User: A valine flanked by glycines and alanines marks the site on this target, an NADPH-dependent FMN reductase-like domain-containing protein from Rhodobacterales.

Target sequence: MSQSRPVIHVILASVREVRLGAAIADWVMTQARTQTGLSVELVDLRDHPLPLFDEPHHPRSGKYTRETTKNWSAKVSEADGFVFITPEYNHAYPASLKNALDHLSAEWSGKPVGFVSYGGVAAGTRAVEALLPVIACFEMKPIMQQVNIPFVGAAVVDGVFRAGDVQVQAAEAMFASLAKALGAASD

Starting minibinder: DDDDDNYDKLLSVLRQYFDQDLTEEEKYRLADFAKKNGYLDDDDLSDDELVEMVRKVLREYGLDDDQV

The predicted pose of the binder on its target:
């Protein structure tokens, strides 16, 4: 096993210009930086614009033709695990996240994934539930300890997410489970 | 405690008037939000007052982001 810390990509799924997800991501990264056993990087899908999936070969082949796909493959290959920060869009997750997932195959496989969902009364949990069949198709390993943020519009003030103790404890549990799944430091 | 009594009333109202709209877990999330944010601080909230409060909370905060 390498002496380097496992790399976690925190993927910010919403790409709307005016998004609450940016405030959630800032808070998640603050929580993540307290995790000495992991190397955690924010991956904002706005910074990785992908066209709608249109590769001529099945991603399982690994024969990517577009430079955007090749660059995304190289990026995702750096990670040992993931956290998806996702709102609920129409009972599901954002199209941007699905498109990012659909572009690749082996790069996701076998890797643990945690979830930070947010929304109204359902806390974005329906987006996570809709993701689970997709996660299974990629043979990713979902982390049971999720962060679910209800009534998020009341919790974000002036662009800052004001987490409660429940969210802080949930983030600690999620990152601890990610570290454990990756064989990272028992602290 | 009057907050605990209003909390139980709110759960009853949610089960009676919003059962088709909310899961049990969602009812507890809303009741907890209402308690934390002072919506249940008054004595003797009526069923009608609680229904109106629920509708206001759901309209203002209860919809998920990007409801379209």
């Amino acid at each position: 096993m390498s002496q380097s810390r496992p790399v976690i990509h925190v993927i910010l799924a919403s790409v709307r210009e005016v998004r609450l997800g940016a405030a959630i991501a800032d808070w998640v990264m603050t929580q993540a930086r307290t995790q000495t056993g992991l190397s955690v990087e924010l991956v904002d899908l706005r910074d990785h614009p992908l066209p709608l999936f249109d590769e001529p070969h099945h991603p399982r082949s690994g024969k990517y033709t577009r430079e955007t796909t090749k660059n995304w493959s190289a990026k995702v290959s750096e990670a040992d695990g993931f956290v998806f920060i996702t709102p609920e869009y129409n009972h599901a997750y954002p199209a941007s996240l699905k498109n990012a997932l659909d572009h690749l195959s082996a790069e996701w496989s076998g890797k643990p994934v945690g979830f930070v969902s947010y929304g109204g009364v359902a806390a974005g949990t329906r987006a996570v539930e809709a993701l689970l069949p997709v996660i299974a198709c990629f043979e990713m390993k979902p982390i049971m300890q999720q962060v679910n943020i209800p009534f998020v519009g009341a919790a974000v003030v002036d662009g800052v997410f004001r987490a409660g103790d429940v969210q802080v404890q949930a983030a600690e549990a999620m990152f601890a489970s990610l570290a454990k799944a990756l064989g990272a430091a028992s602290d | 405690d009057d907050d605990d009594d209003n909390y139980d009333k709110l759960l009853s109202v949610l089960r009676q008037y919003f059962d088709q709209d909310l899961t049990e877990e969602e009812k507890y999330r809303l009741a907890d939000f209402a308690k934390k944010n002072g919506y249940l601080d008054d004595d003797d909230l009526s069923d009608d007052e609680l229904v109106e409060m629920v509708r206001k909370v759901l309209r203002e905060y209860g919809l998920d982001d990007d409801q379209v």

How do they fit together?

Expert: Every structure and outcome here is computed, so each verdict reflects a modelled interface rather than an experiment. The binder's second and third helices face two target loops, one carrying Val121 and the other Phe151, while its acidic tail reaches target Arg16 and Arg126. Each variant is compared with the reference, the best design so far.

User: What does Leu30Glu/Gly62Ile do?

Expert: It is predicted to impair binding. Binder Leu30 rests against target Phe151, and Gly62 shares a backbone hydrogen bond with target Val121. The variant has no reliable placement. Either a charge beside the ring or bulk in the loop could be responsible.

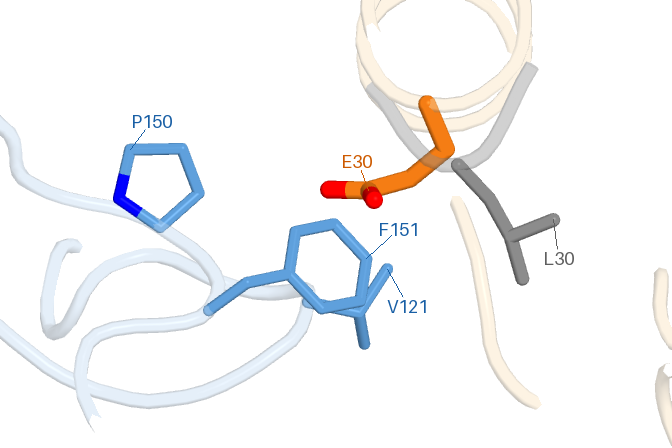
Leu30Glu near target Val121, Pro150 and Phe151, overlaid on the reference pose, with the old side chain gray, the new one orange and target residues blue. Throughout, dashed lines are the polar contacts of just the one model drawn; the text follows the consensus of the predictions, so the two can differ.

User: And Glu26Lys/Asp66Asn?

Expert: This pair scores below the reference. Binder Glu26 lies against target Val121 and Ala122, while Asp66 forms a salt bridge with target Arg16 and touches Tyr89. Asparagine cannot keep that ionic pairing, but with another replacement present and the docking uncertain, the cause stays open.

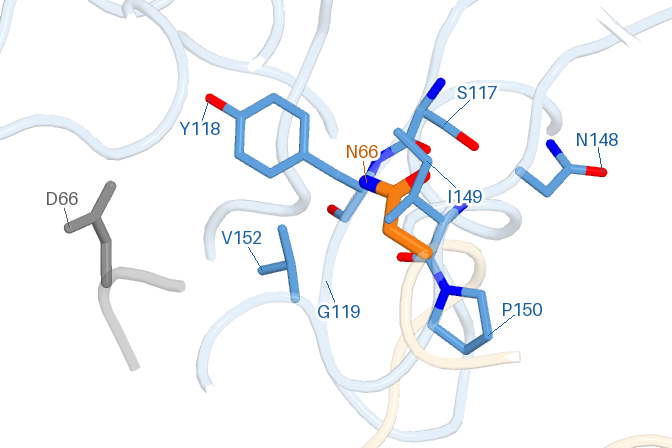
Asp66Asn overlaid on the reference pose, with target residues including Tyr118, Gly119 and Val152.

User: What about Leu58Glu alone?

Expert: It is expected to reduce affinity. Leu58, on the binder's third helix, contacts target Val121, and with glutamate no dependable complex emerges. A carboxylate is probably costly to bury in this nonpolar spot.

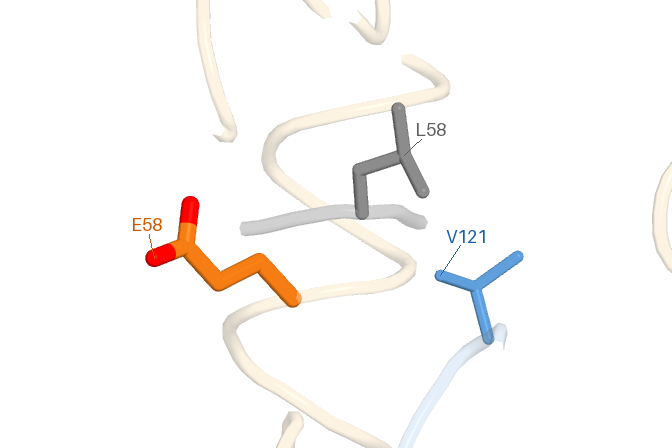
Leu58Glu beside target Val121.

User: How does Glu25Arg/Gln67Tyr fare?

Expert: It is predicted to bind more tightly and becomes the reference. Binder position 25 has no stable target contact before or after. In the tail, Gln67 only grazes target Glu88, whereas Tyr67 lies against Arg16, Tyr89 and Asn90, hydrogen bonding to Asn90 and, through backbone, to Arg16. Binder Val68 also gains target Leu20, Tyr118 and Val152, though Arg29 loses its bond to target Ala122. The contacts suggest a better anchored tail, but neither replacement is tested alone.

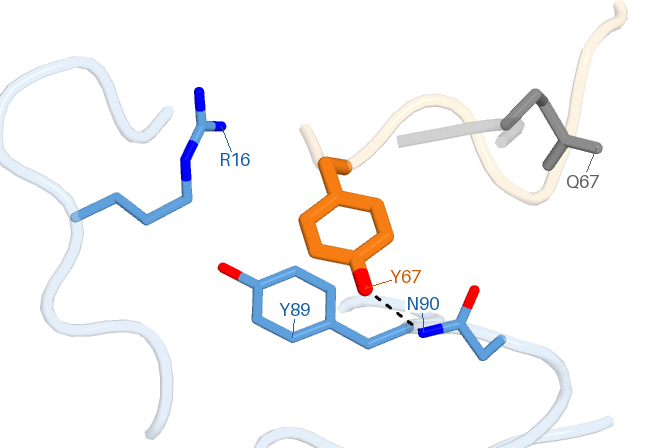
Gln67Tyr with target Arg16, Tyr89 and Asn90, the old binder overlaid on the new pose.

User: What happens with Leu30Tyr/Leu58Met?

Expert: It scores far below the reference. These binder leucines meet target Phe151 and Val121 respectively, and the variant cannot be placed with confidence. Both new residues are largely nonpolar, so shape may matter as well as hydrophobicity.

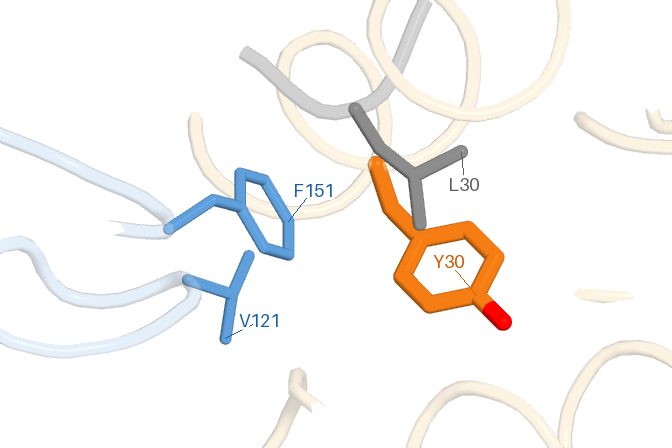
Leu30Tyr near target Val121 and Phe151.

User: And Glu26Asp/Phe33Trp?

Expert: Weaker binding is predicted, with no trustworthy pose. Aspartate shortens the binder's reach toward target Val121 and Ala122, while tryptophan enlarges a ring that sits against target Phe151 and Ala154. Either could spoil the fit.

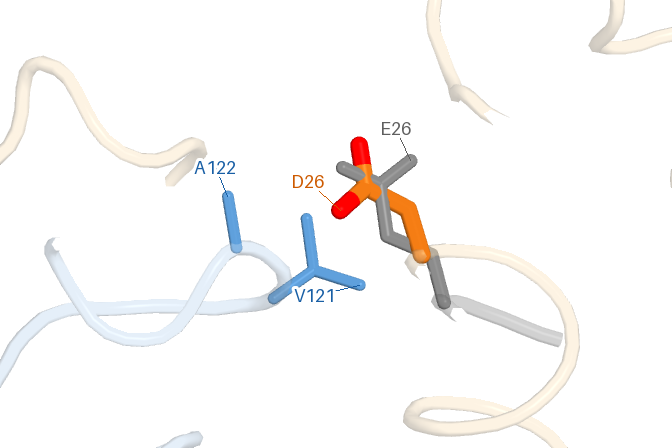
Glu26Asp beside target Val121 and Ala122.

User: What comes of Arg29Glu/Leu58Phe?

Expert: It is expected to reduce affinity sharply. Binder Arg29 hydrogen bonds to the target's Val121 backbone and leans on Pro150. Glutamate cannot donate that bond, and phenylalanine at 58 may crowd Val121, but the complex is too uncertain to distinguish these explanations.

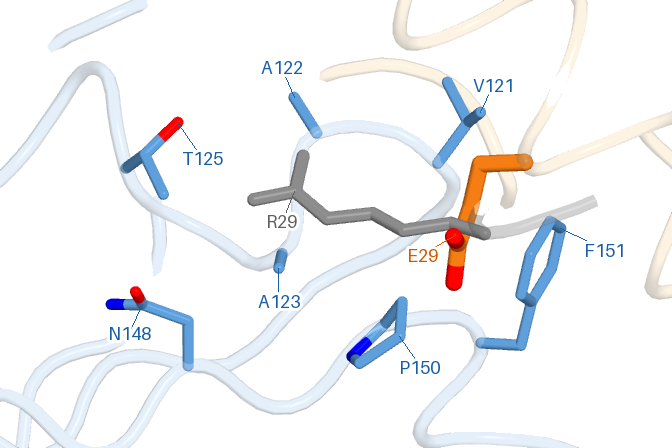
Arg29Glu with target residues including Val121, Ala123 and Pro150.

User: How about Leu22Phe/Glu26Arg?

Expert: This variant is predicted to bind much more weakly and finds no settled position. Both original binder residues touch target Val121, and Glu26 also touches Ala122. Larger side chains may not fit around that loop, and the charge reversal could contribute.

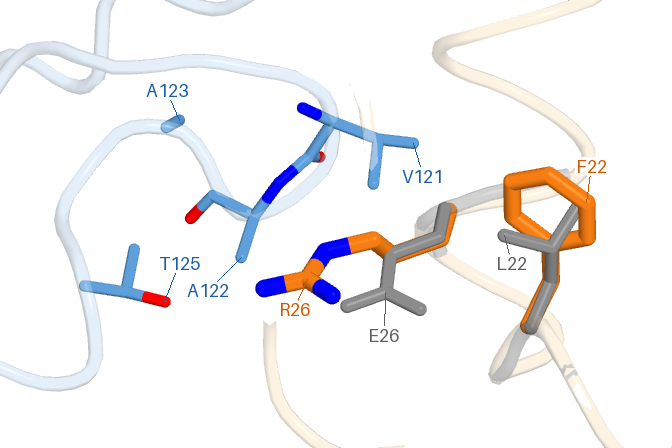
Leu22Phe/Glu26Arg overlaid on the reference pose, with target Val121, Ala122, Ala123 and Thr125.

User: What does Gly62Ser/Leu63Ile change?

Expert: It is predicted to impair binding, and the docking is unresolved. Binder Leu63 merely brushes target Gly120, while Gly62 makes the backbone bond to Val121. That bond may need a conformation easiest for glycine, although neither Gly62 replacement is isolated.

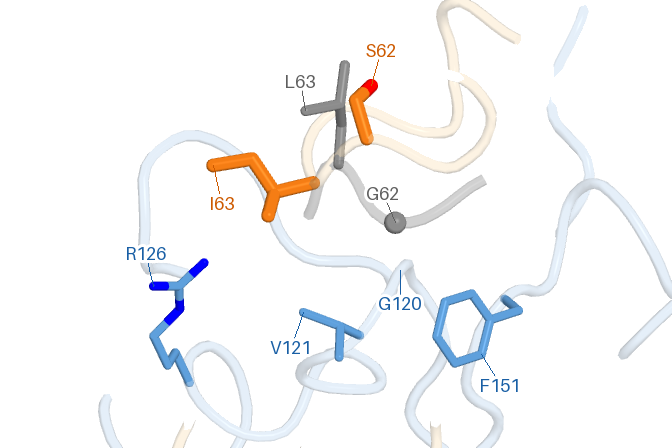
Gly62Ser/Leu63Ile overlaid on the reference pose, with target Gly120, Val121, Arg126 and Phe151.

User: And Arg29Tyr?

Expert: It is expected to enhance affinity and is carried forward. The binder gives up arginine's hydrogen bond to target Val121, but the ring keeps Pro150 and adds Ala123. Those small nonpolar surfaces plausibly suit a flat aromatic. Binder Arg25 now reaches target Thr125 and forms a salt bridge with Glu129, while Tyr61 loses target Gly153 and Asp64 loses its bond to Ala123.

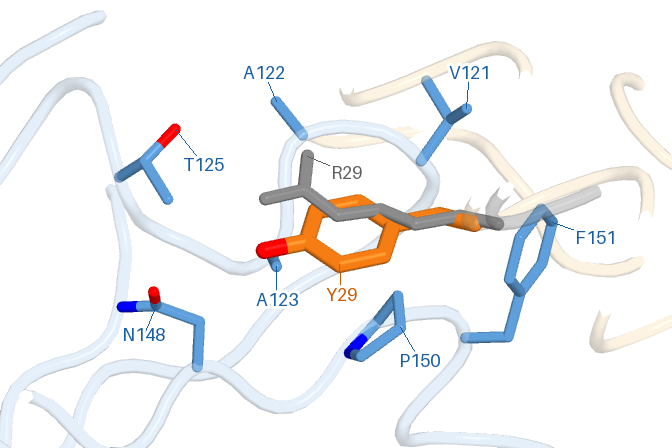
Arg29Tyr with target residues including Ala123, Thr125 and Pro150.

User: What is the effect of Asp64Ile?

Expert: The variant scores below the reference. Binder Asp64 hydrogen bonds to the backbone of target Gly120, Val121 and Ala122 and pairs with Arg126. Isoleucine only skims Gly119 and Gly120, and binder Arg25 loses its salt bridge too. The aspartate's polar network apparently outweighs any repulsion from nearby target Glu88.

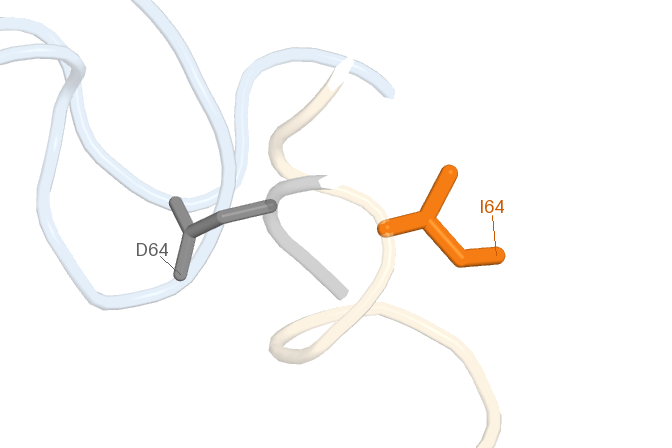
Asp64Ile, the old binder overlaid on the new pose, with no target residue close enough to draw.

User: How does Arg25Asn compare?

Expert: It is predicted to bind more weakly. Binder Arg25 hydrogen bonds to target Thr125 and pairs with Glu129, whereas asparagine holds no lasting contact. Length and positive charge both seem useful here.

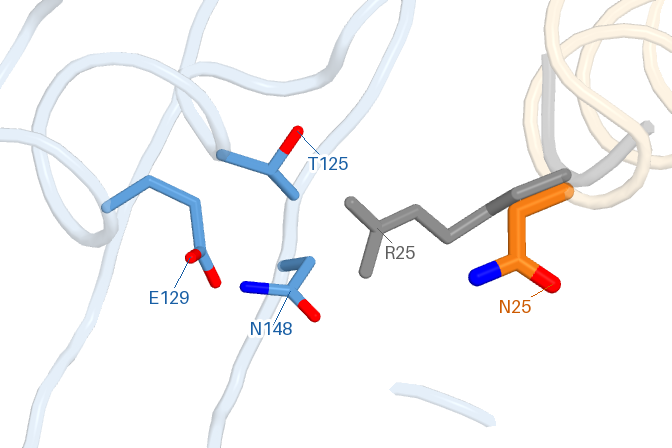
Arg25Asn near target Thr125, Glu129 and Asn148.

User: What about Val68Tyr?

Expert: It is predicted to improve binding and becomes the reference. Binder Val68 contacts target Leu20, Tyr118 and Val152. Tyr68 instead takes over Tyr67's place against target Arg16 and Tyr89, hydrogen bonding to Asn90. Binder Tyr67 shifts to target Gly119, Gly120 and Val152, and Asp64 loses its Val121 bond. Two rings probably cover this region better than one.

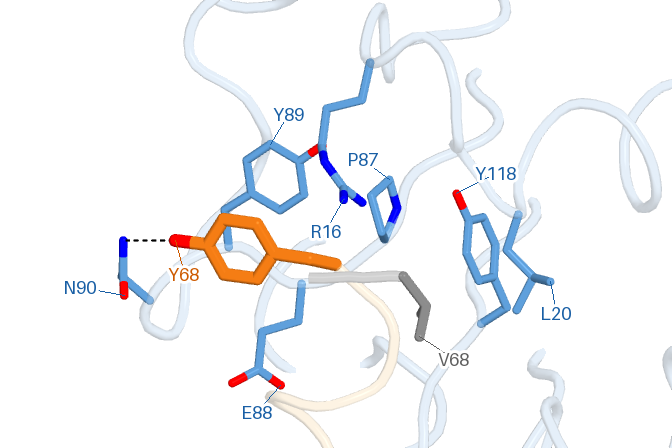
Val68Tyr with target residues including Arg16, Leu20, Tyr89 and Asn90.

User: And Leu30Trp/Tyr67Glu?

Expert: A large drop in affinity is expected, with no credible arrangement of the complex. Glutamate removes a binder ring lying across target Leu20, Gly119, Gly120, Val152 and Gly153, while tryptophan may be too bulky against Phe151. Their shares cannot be separated.

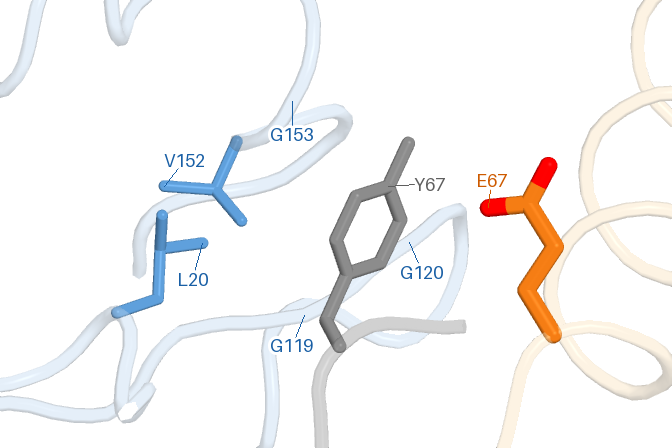
Tyr67Glu overlaid on the reference pose, with target Leu20, Gly119, Gly120, Val152 and Gly153.

User: What does Leu63Arg/Asp66Tyr give?

Expert: It scores above the reference and replaces it. Direct contacts hardly explain this: binder position 63 grazes target Gly120 either way, and Asp66, by now without a stable partner, becomes a tyrosine that just brushes target Glu88. The effect may be indirect, since binder Asp64 regains its Val121 bond and Tyr67 returns to target Arg16, leaving Gly119, Gly120 and Val152.

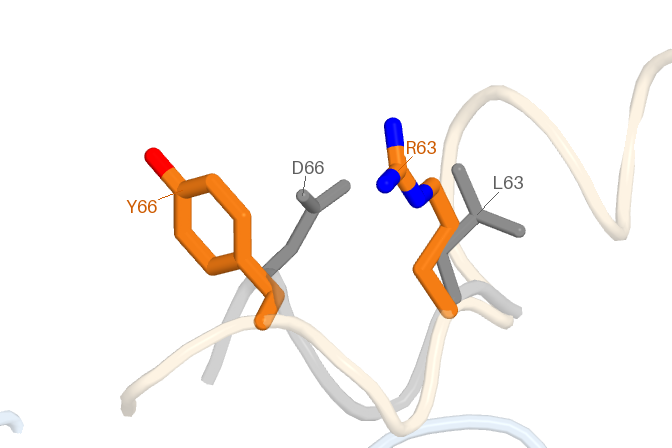
Leu63Arg/Asp66Tyr, with no target residue close enough to draw.

User: And Asp64Met?

Expert: It is predicted to impair binding. Methionine touches target Val121, Ala122 and Arg126, and binder Tyr68 gains target Gly120 and Gly153, but the aspartate's backbone bonds and salt bridge disappear. As with isoleucine, a nonpolar side chain seems a poor substitute.

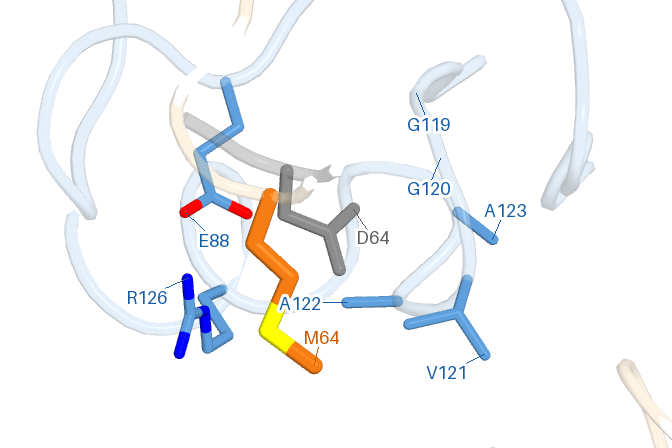
Asp64Met with target residues including Glu88, Gly120, Val121, Ala122 and Arg126.

User: Which design is best overall?

Expert: The one carrying Glu25Arg/Arg29Tyr/Leu63Arg/Asp66Tyr/Gln67Tyr/Val68Tyr, which has a confidently modelled interface and is predicted to bind far more tightly than the start.

Its sequence: DDDDDNYDKLLSVLRQYFDQDLTEREKYYLADFAKKNGYLDDDDLSDDELVEMVRKVLREYGRDDYYY

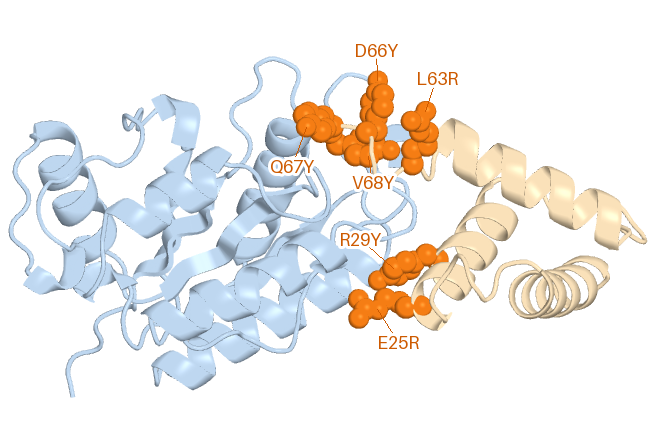
The whole final complex, target pale blue and binder pale orange, with side chains that differ from the start as orange spheres.

User: What does this target want from a binder?

Expert: The predictions favor a close, mostly nonpolar fit around two residues. Target Val121 is surrounded by binder Leu22, Glu26 and Leu58, and target Phe151 by Leu30, Phe33, Val57 and Tyr61. Binder Gly62 and Asp64 hold the Val121 loop's backbone, with the aspartate also pairing with target Arg126.

At the edges, they favor binder Tyr29 against target Ala123 and Pro150, and a long, positive Arg25 near Thr125. In the final tail, Tyr67 meets target Arg16, Tyr89 and Asn90, while Tyr68 meets Leu20, Tyr118, Gly119 and Val152.

They disfavor glutamate at binder position 58, nonpolar residues at 64 and asparagine at 25. Enlarging or charging the residues around target Val121 and Phe151, or replacing binder Gly62, also looks risky, though that evidence comes mostly from paired replacements.